# Mutational analysis of a minibinder against a 2Fe-2S ferredoxin

Target, a 2Fe-2S ferredoxin from Pseudomonadota: MPVIHVTNRKGVSSTLEAEVGVPLMEALREHGDVEALCGGNCACATCHVHIDERWIERVGSAGPDEMTLLDYSMEKRPTSRLSCQVQMVEAFDGLQLHIAASEG

Starting binder: SNEKERIAADYIDAIEDAIDNGDDSYLDIFDDALDDFKEVDPDLIKRGKKFIKRLAKKLSPKMAFRPMVIIIKYIAHKANN

Modelled complex:
Amino acid sequence: MPVIHVTNRKGVSSTLEAEVGVPLMEALREHGDVEALCGGNCACATCHVHIDERWIERVGSAGPDEMTLLDYSMEKRPTSRLSCQVQMVEAFDGLQLHIAASEG
Amino acid sequence: SNEKERIAADYIDAIEDAIDNGDDSYLDIFDDALDDFKEVDPDLIKRGKKFIKRLAKKLSPKMAFRPMVIIIKYIAHKANN
Repeated sequence: MPVIHVTNRKGVSSTLEAEVGVPLMEALREHGDVEALCGGNCACATCHVHIDERWIERVGSAGPDEMTLLDYSMEKRPTSRLSCQVQMVEAFDGLQLHIAASEG
Repeated sequence: SNEKERIAADYIDAIEDAIDNGDDSYLDIFDDALDDFKEVDPDLIKRGKKFIKRLAKKLSPKMAFRPMVIIIKYIAHKANN
């Protein structure tokens, strides 16, 4: 199982295991790091994360609907992704990310 | 100002009420909400309306509610600054 390195909104780093073939958001939600209210339909920004710079190219770019929703975020960065749109694969073992600040 | 946030909250409540009552006008209320802030960034308003209209074709009203809240709050925040 890929191991993810997460820095939460308080700057506390931890590790968690993520299941291959499911969205990154599911591991983060089970760990208590994100709210994930929309269930992965790209309809909310509660699963917003900042992917580490050295991982962003490997993780890939946001799709059009994801990018549009991110445009309404005060915490948008070039490394922003909605974790519900990031499918976990074995190659993401060691992925590093930060949980974006709450927008509300 | 607090006035912009209050206006946004009132629209959000009205949208939620419409959705809860099965009132098909909730999208019109959303469009009205964005139009109240049109001088903030007209392009951002236009894009938000198109995005929600596209989502509403795929999602139930209750699922479309959250992105409507996100957009309204963001635009109201921009209007305060």

All structures and binding effects described here were predicted computationally, not measured.

## Mutant 1

Ala64→Met, Arg66→Ala and Tyr74→Gln, all in binder helix 4, were together computed to be favorable against the starting design. The binder shifted, and Gln74 kept the tyrosine's packing on target Tyr72 while trading contacts with Ser73 and Met74 for a hydrogen bond to Glu103. Ala66 gave up the arginine's packing on target Leu37 and Cys44, and position 64 made no lasting contact. No single mutation could be credited. This mutant became the reference, the best design so far and the parent of the next.

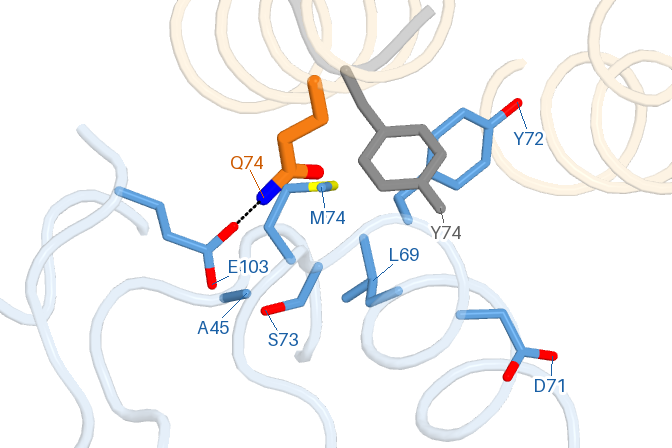
Tyr74→Gln near target Tyr72, Met74 and Glu103, with the old side chain gray, the new one orange and target residues blue. Each close-up shows one of several predicted models, with close polar atoms joined by dashes; the discussion ignores those that don't recur across predictions.

## Mutant 2

The combination of Arg47→His, Gln74→Tyr and Asn81→Tyr was computed to be unfavorable. In a shifted pose, His47 in helix 3 lacked the arginine's salt bridge to target Asp71 and hydrogen bond to Thr68. Tyr74 regained its earlier packing but lost the bond to target Glu103, while terminal Tyr81 found no steady partner. The lost polar bonds were a plausible cause.

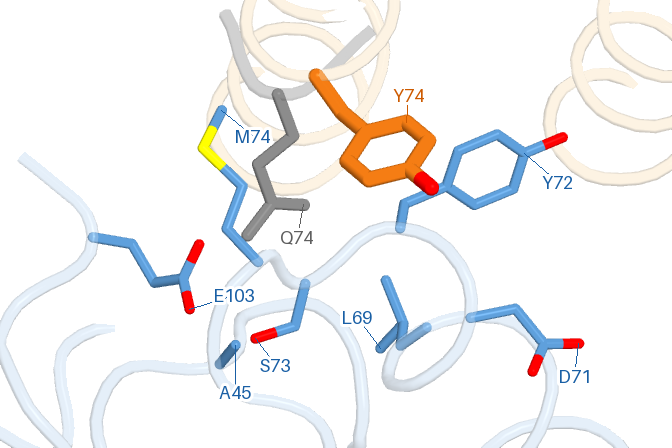
Gln74→Tyr beside target Tyr72, Ser73, Met74 and Glu103.

## Mutant 3

Leu34→Val, in helix 2, was computed to be unfavorable. Leucine had only grazed target Tyr72, but with the shorter valine, binder residues 47, 51 and 71 also lost packing. Leu34 may therefore have supported the binding helices from behind.

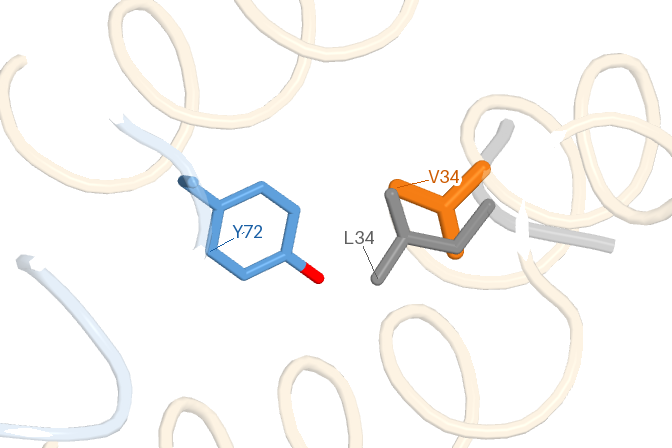
Leu34→Val near target Tyr72.

## Mutant 4

Leu34→Lys, Phe51→Ala and Arg54→Leu were computed to be strongly unfavorable, yielding no reliable complex. In the reference, Phe51 of helix 3 had packed against target Ala43, Asp65 and Leu69, and Arg54 had paired with Asp65. Removing that bulk and charge, or placing a charge at position 34, could have been responsible.

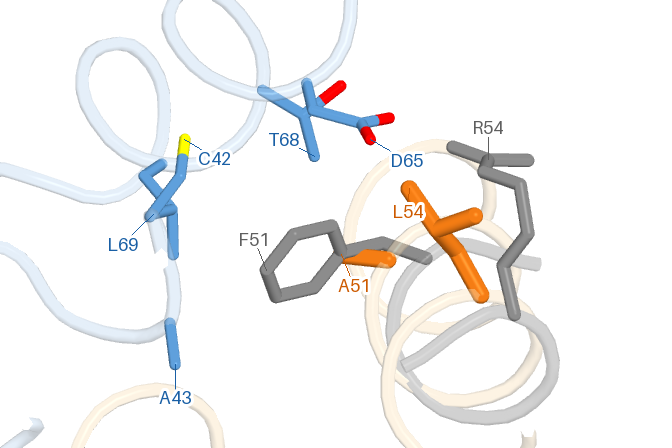
Phe51→Ala and Arg54→Leu, overlaid on the reference pose, near target Ala43, Asp65 and Leu69.

## Mutant 5

Leu44→Met with Gly48→Tyr, both in helix 3, was also computed to be strongly unfavorable. The binder could not be placed with confidence. Leu44 had packed on target Asp71 and Tyr72, and Gly48 had skimmed Thr68 and Tyr72, where an aromatic ring might not have fitted.

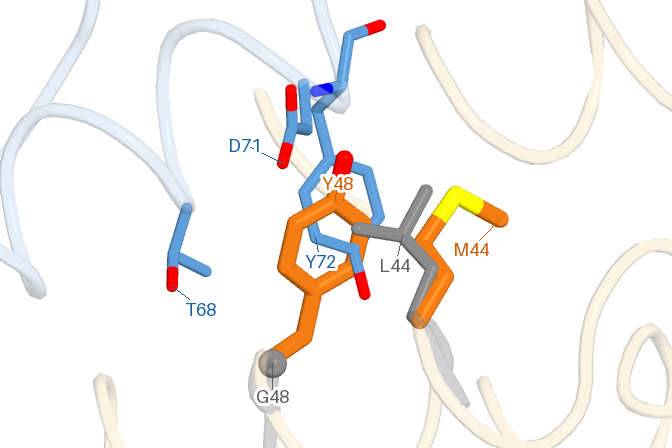
Leu44→Met and Gly48→Tyr, overlaid on the reference pose, near target Thr68, Asp71 and Tyr72.

## Mutant 6

The helix 3 pair Phe51→Leu and Lys53→Arg was computed to be favorable and became the reference. Leu51 retained packing on target Asp65 and Leu69 and exchanged Ala43 for Thr68, perhaps fitting the target helix better than the flat ring. Neither residue at position 53 made steady target contact, although an indirect contribution remained possible.

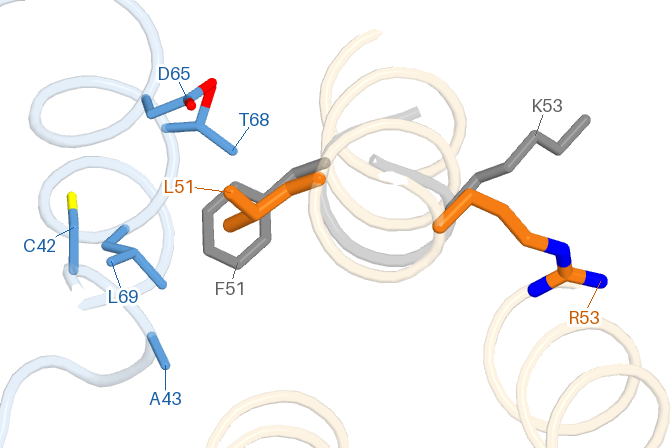
Phe51→Leu and Lys53→Arg with target Ala43, Asp65, Thr68 and Leu69.

## Mutant 7

Together, Leu44→Ala, Arg47→Phe and Gln74→His were computed to be strongly unfavorable. No dependable pose emerged. The original side chains had packed on target Tyr72 (Leu44), paired with Asp71 (Arg47) and bonded to Glu103 (Gln74), so several anchors were probably disturbed at once.

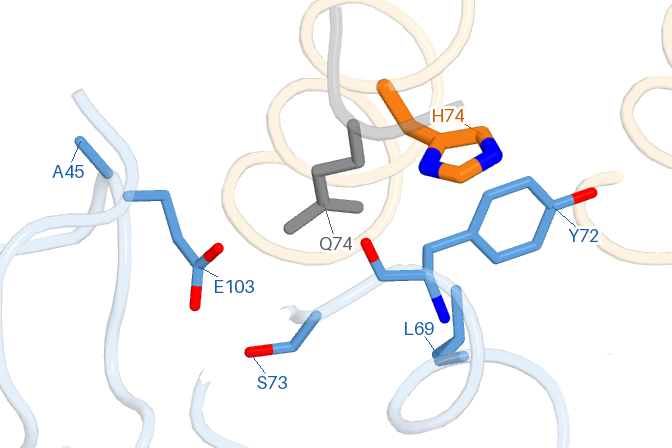
Gln74→His near target Tyr72 and Glu103.

## Mutant 8

Ile45→Trp and Pro67→Leu were computed to be unfavorable. Pro67, in helix 4, had rested on target Ala43, which leucine only brushed, and binder Leu59 lost target Asn41. Trp45, in helix 3, lacked even the isoleucine's faint contact with target Tyr72. Extra bulk apparently brought no better fit.

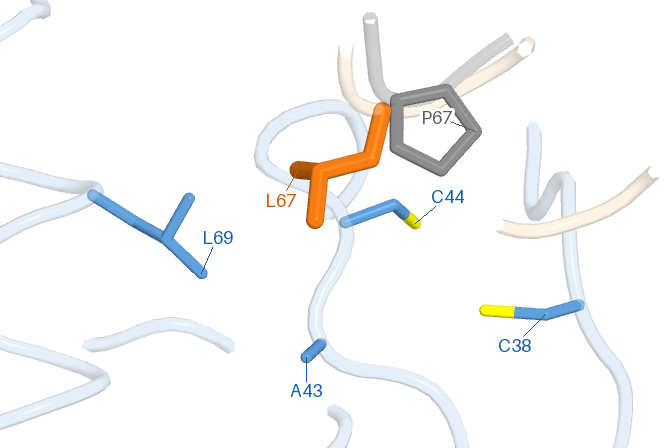
Pro67→Leu beside target Ala43, Cys44 and Leu69.

## Mutant 9

Leu55→Lys, in helix 3, was computed to be strongly favorable. Leucine had packed only on target Ala43. Lysine kept that contact and added packing on Cys42, a hydrogen bond to the Asn41 backbone and a salt bridge to Asp65. Its long hydrocarbon stem and charged tip seemed well suited to spanning the target's loop and acidic helix. Binder Ala66 and Pro67 also gained packing on target Leu37 and Cys44, respectively. This mutant became the reference.

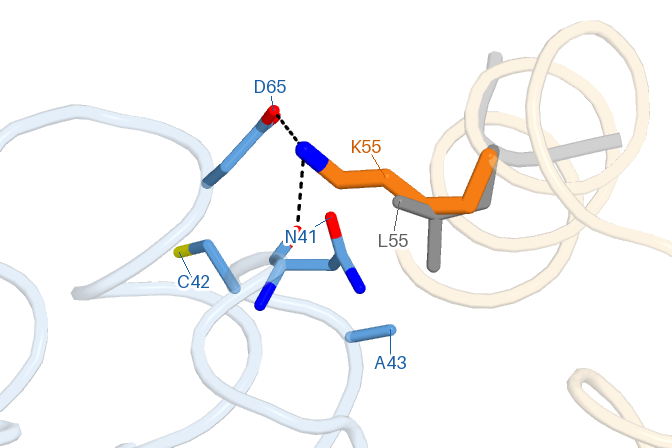
Leu55→Lys among target Asn41, Cys42, Ala43 and Asp65.

## Mutant 10

The set Leu59→Ile, Met63→Glu and Pro67→Arg was computed to be unfavorable. Ile59, in a binder loop, still packed on target Asn41, but Glu63 lost the methionine's light contact there. Arg67 preserved the proline's packing and hydrogen-bonded to the target Leu37 backbone. That gain was perhaps outweighed as Lys55 lost target Cys42 and Ala66 lost Leu37.

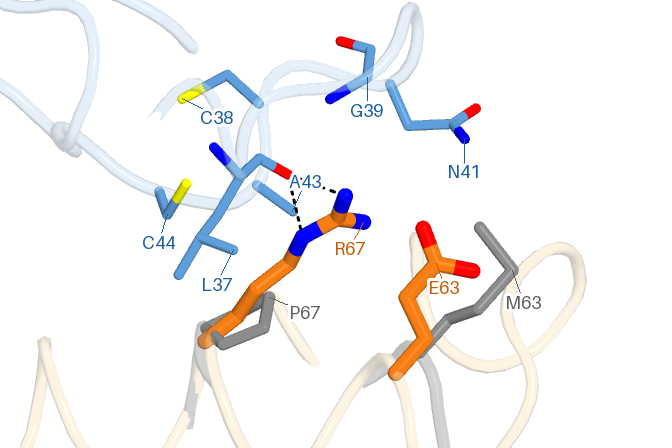
Pro67→Arg and Met63→Glu near target Leu37, Asn41, Ala43 and Cys44.

## Mutant 11

Combining Leu34→Ser, Ala66→Leu and Ile75→Val was computed to be unfavorable. Val75, in helix 4, stayed on target Tyr72, but Ser34 no longer reached it, and Leu66 touched target Leu37 less than alanine had. Binder residues 47, 55 and 67 lost packing, consistent with weakened support from position 34.

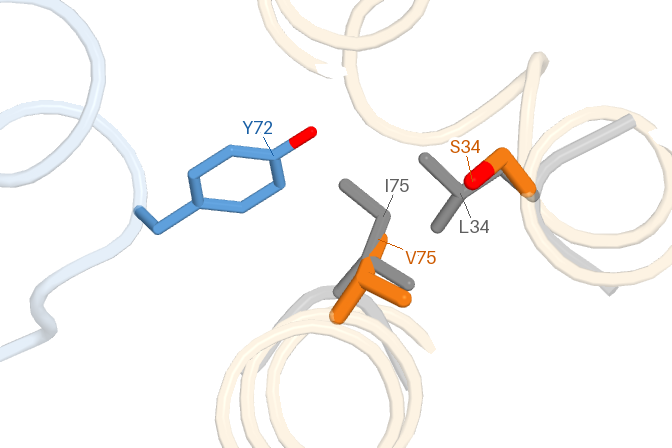
Ile75→Val and Leu34→Ser near target Tyr72.

## Mutant 12

On its own, Leu44→Glu was computed to be strongly unfavorable. The backbone hydrogen bond to target Tyr72 survived, but packing on Asp71 and Tyr72 disappeared, as did the bond from Arg47 to target Thr68. Besides removing hydrophobic contact, the carboxylate was probably repelled by target Asp71.

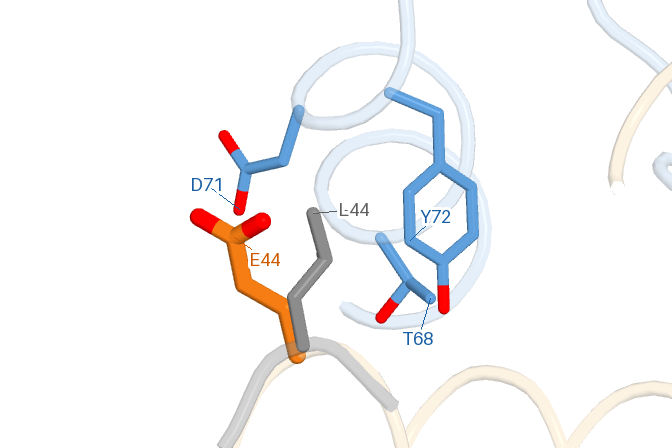
Leu44→Glu beside target Thr68, Asp71 and Tyr72.

## Mutant 13

Pro67→Ala was computed to be roughly neutral, and the reference was retained. Alanine kept target Ala43 but lost Cys44, and Ala66 lost Leu37. New packing by binder Met63, Ile70 and Asn81 may have compensated. The proline ring thus appeared dispensable.

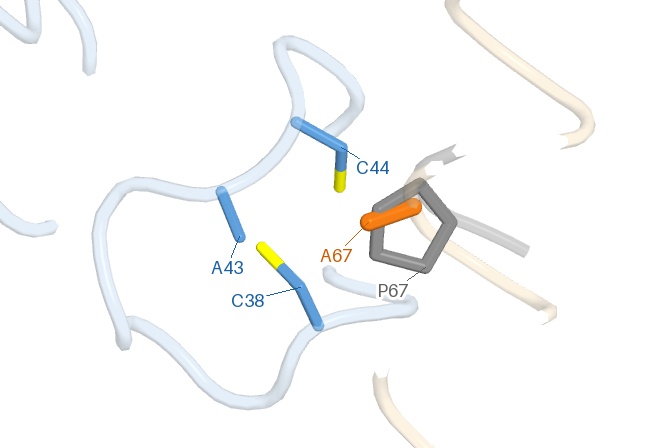
Pro67→Ala beside target Cys38, Ala43 and Cys44.

## Mutant 14

Leu34→Ala, Ile45→Val and Ile75→Thr were jointly computed to be unfavorable. Target Tyr72 lost its light contact with position 34, kept one with position 45, and was only grazed by the more polar Thr75. The smaller side chains probably loosened the hydrophobic surroundings of its ring.

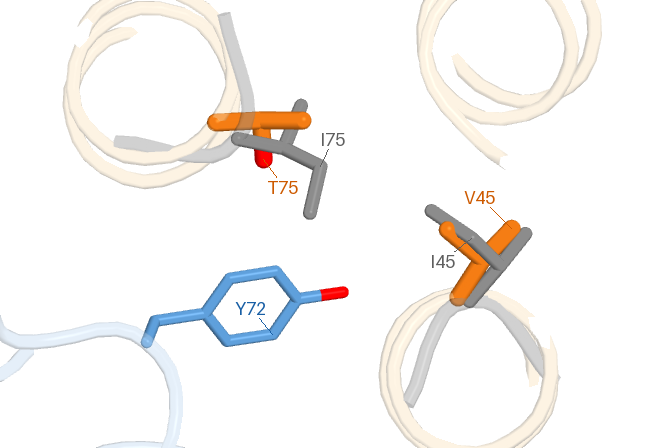
Ile75→Thr and Ile45→Val around target Tyr72.

## Mutant 15

Leu44→Pro, Pro67→Ser and Ile75→Val were computed to be strongly unfavorable. Ser67 gained a hydrogen bond to the target Ala43 backbone but lost Cys44, while Val75 still packed on Tyr72. Like glutamate, Pro44 kept only the backbone bond to target Tyr72, making the missing leucine packing a likely contributor.

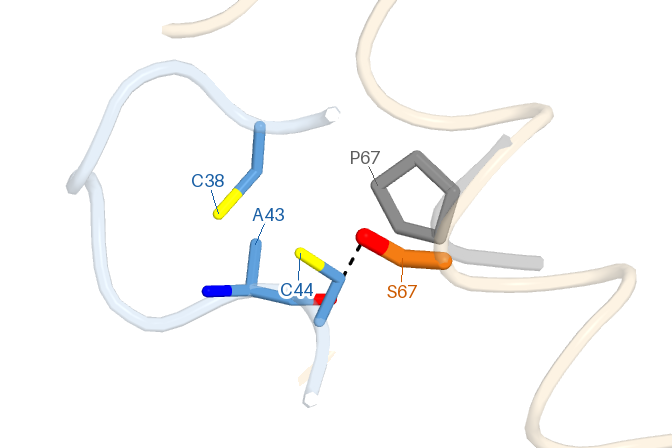
Pro67→Ser near target Cys38, Ala43 and Cys44.

## Mutant 16

The triple mutation Arg47→Val, Lys55→Val and Ile71→Leu was computed to be strongly unfavorable. The valines still packed on target Thr68 and Ala43, respectively, but the salt bridges and hydrogen bonds of both positions were gone. Leu71, in helix 4, stayed on target Tyr72, which pointed to the lost positive charges and reach as the likelier cause.

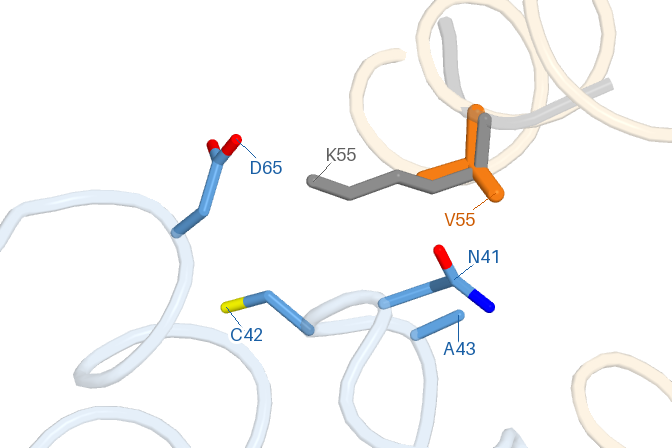
Lys55→Val near target Asn41, Cys42, Ala43 and Asp65.

## Mutant 17

Leu59→Ala, Pro67→Asp and Ile71→Leu together were computed to be strongly unfavorable. Ala59 lost target Asn41, Asp67 lost Cys44, and Lys55 no longer packed on Cys42 or Ala43. Although Leu71 added contact with target Leu69, the hold on the target loop appeared to have loosened.

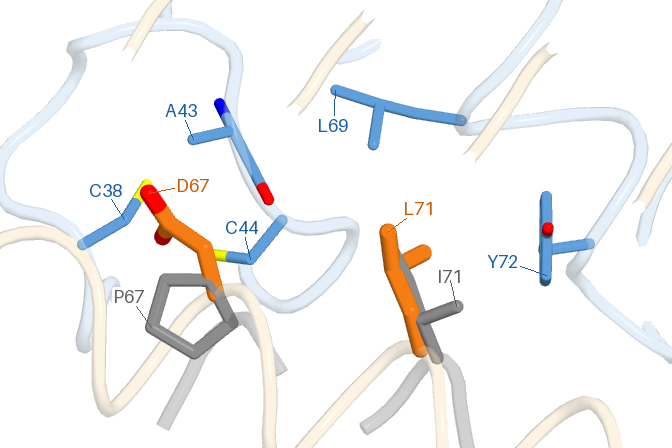
Pro67→Asp and Ile71→Leu near target Ala43, Cys44, Leu69 and Tyr72.

## The final design

Mutant 9 was the best design overall, with predicted binding far more favorable than at the start and a confidently modelled interface. It carried Phe51→Leu, Lys53→Arg, Leu55→Lys, Ala64→Met, Arg66→Ala and Tyr74→Gln.

Final sequence: SNEKERIAADYIDAIEDAIDNGDDSYLDIFDDALDDFKEVDPDLIKRGKKLIRRKAKKLSPKMMFAPMVIIIKQIAHKANN

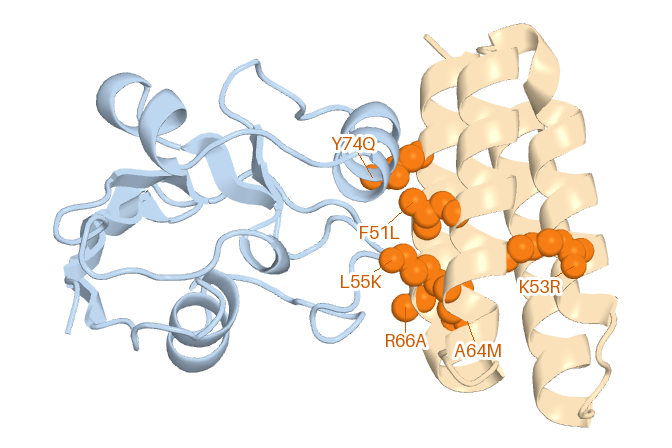
The final complex, with the target pale blue, the binder pale orange and the mutated side chains as orange spheres.

The predictions favored long, positively charged binder side chains opposite the target's acidic helix: Arg47 at Asp71, and Arg54 and Lys55 at Asp65. Lys55, which also engaged the target loop from Asn41 to Ala43, gave the clearest isolated gain. Around target Tyr72, they favored hydrophobic Leu44, Ile71 and Ile75, with Leu34 apparently in support. The best design also placed Leu51 on the target helix, Leu59 on Asn41 and the polar Gln74 at Glu103.

At position 67, facing target Ala43, compact proline or alanine was tolerated, whereas larger or polar residues appeared only in unfavorable combinations. The predictions argued against an acid at position 44 and a shorter side chain at 34 and, less directly, against bulk at 48 or loss of the positive charges on helix 3.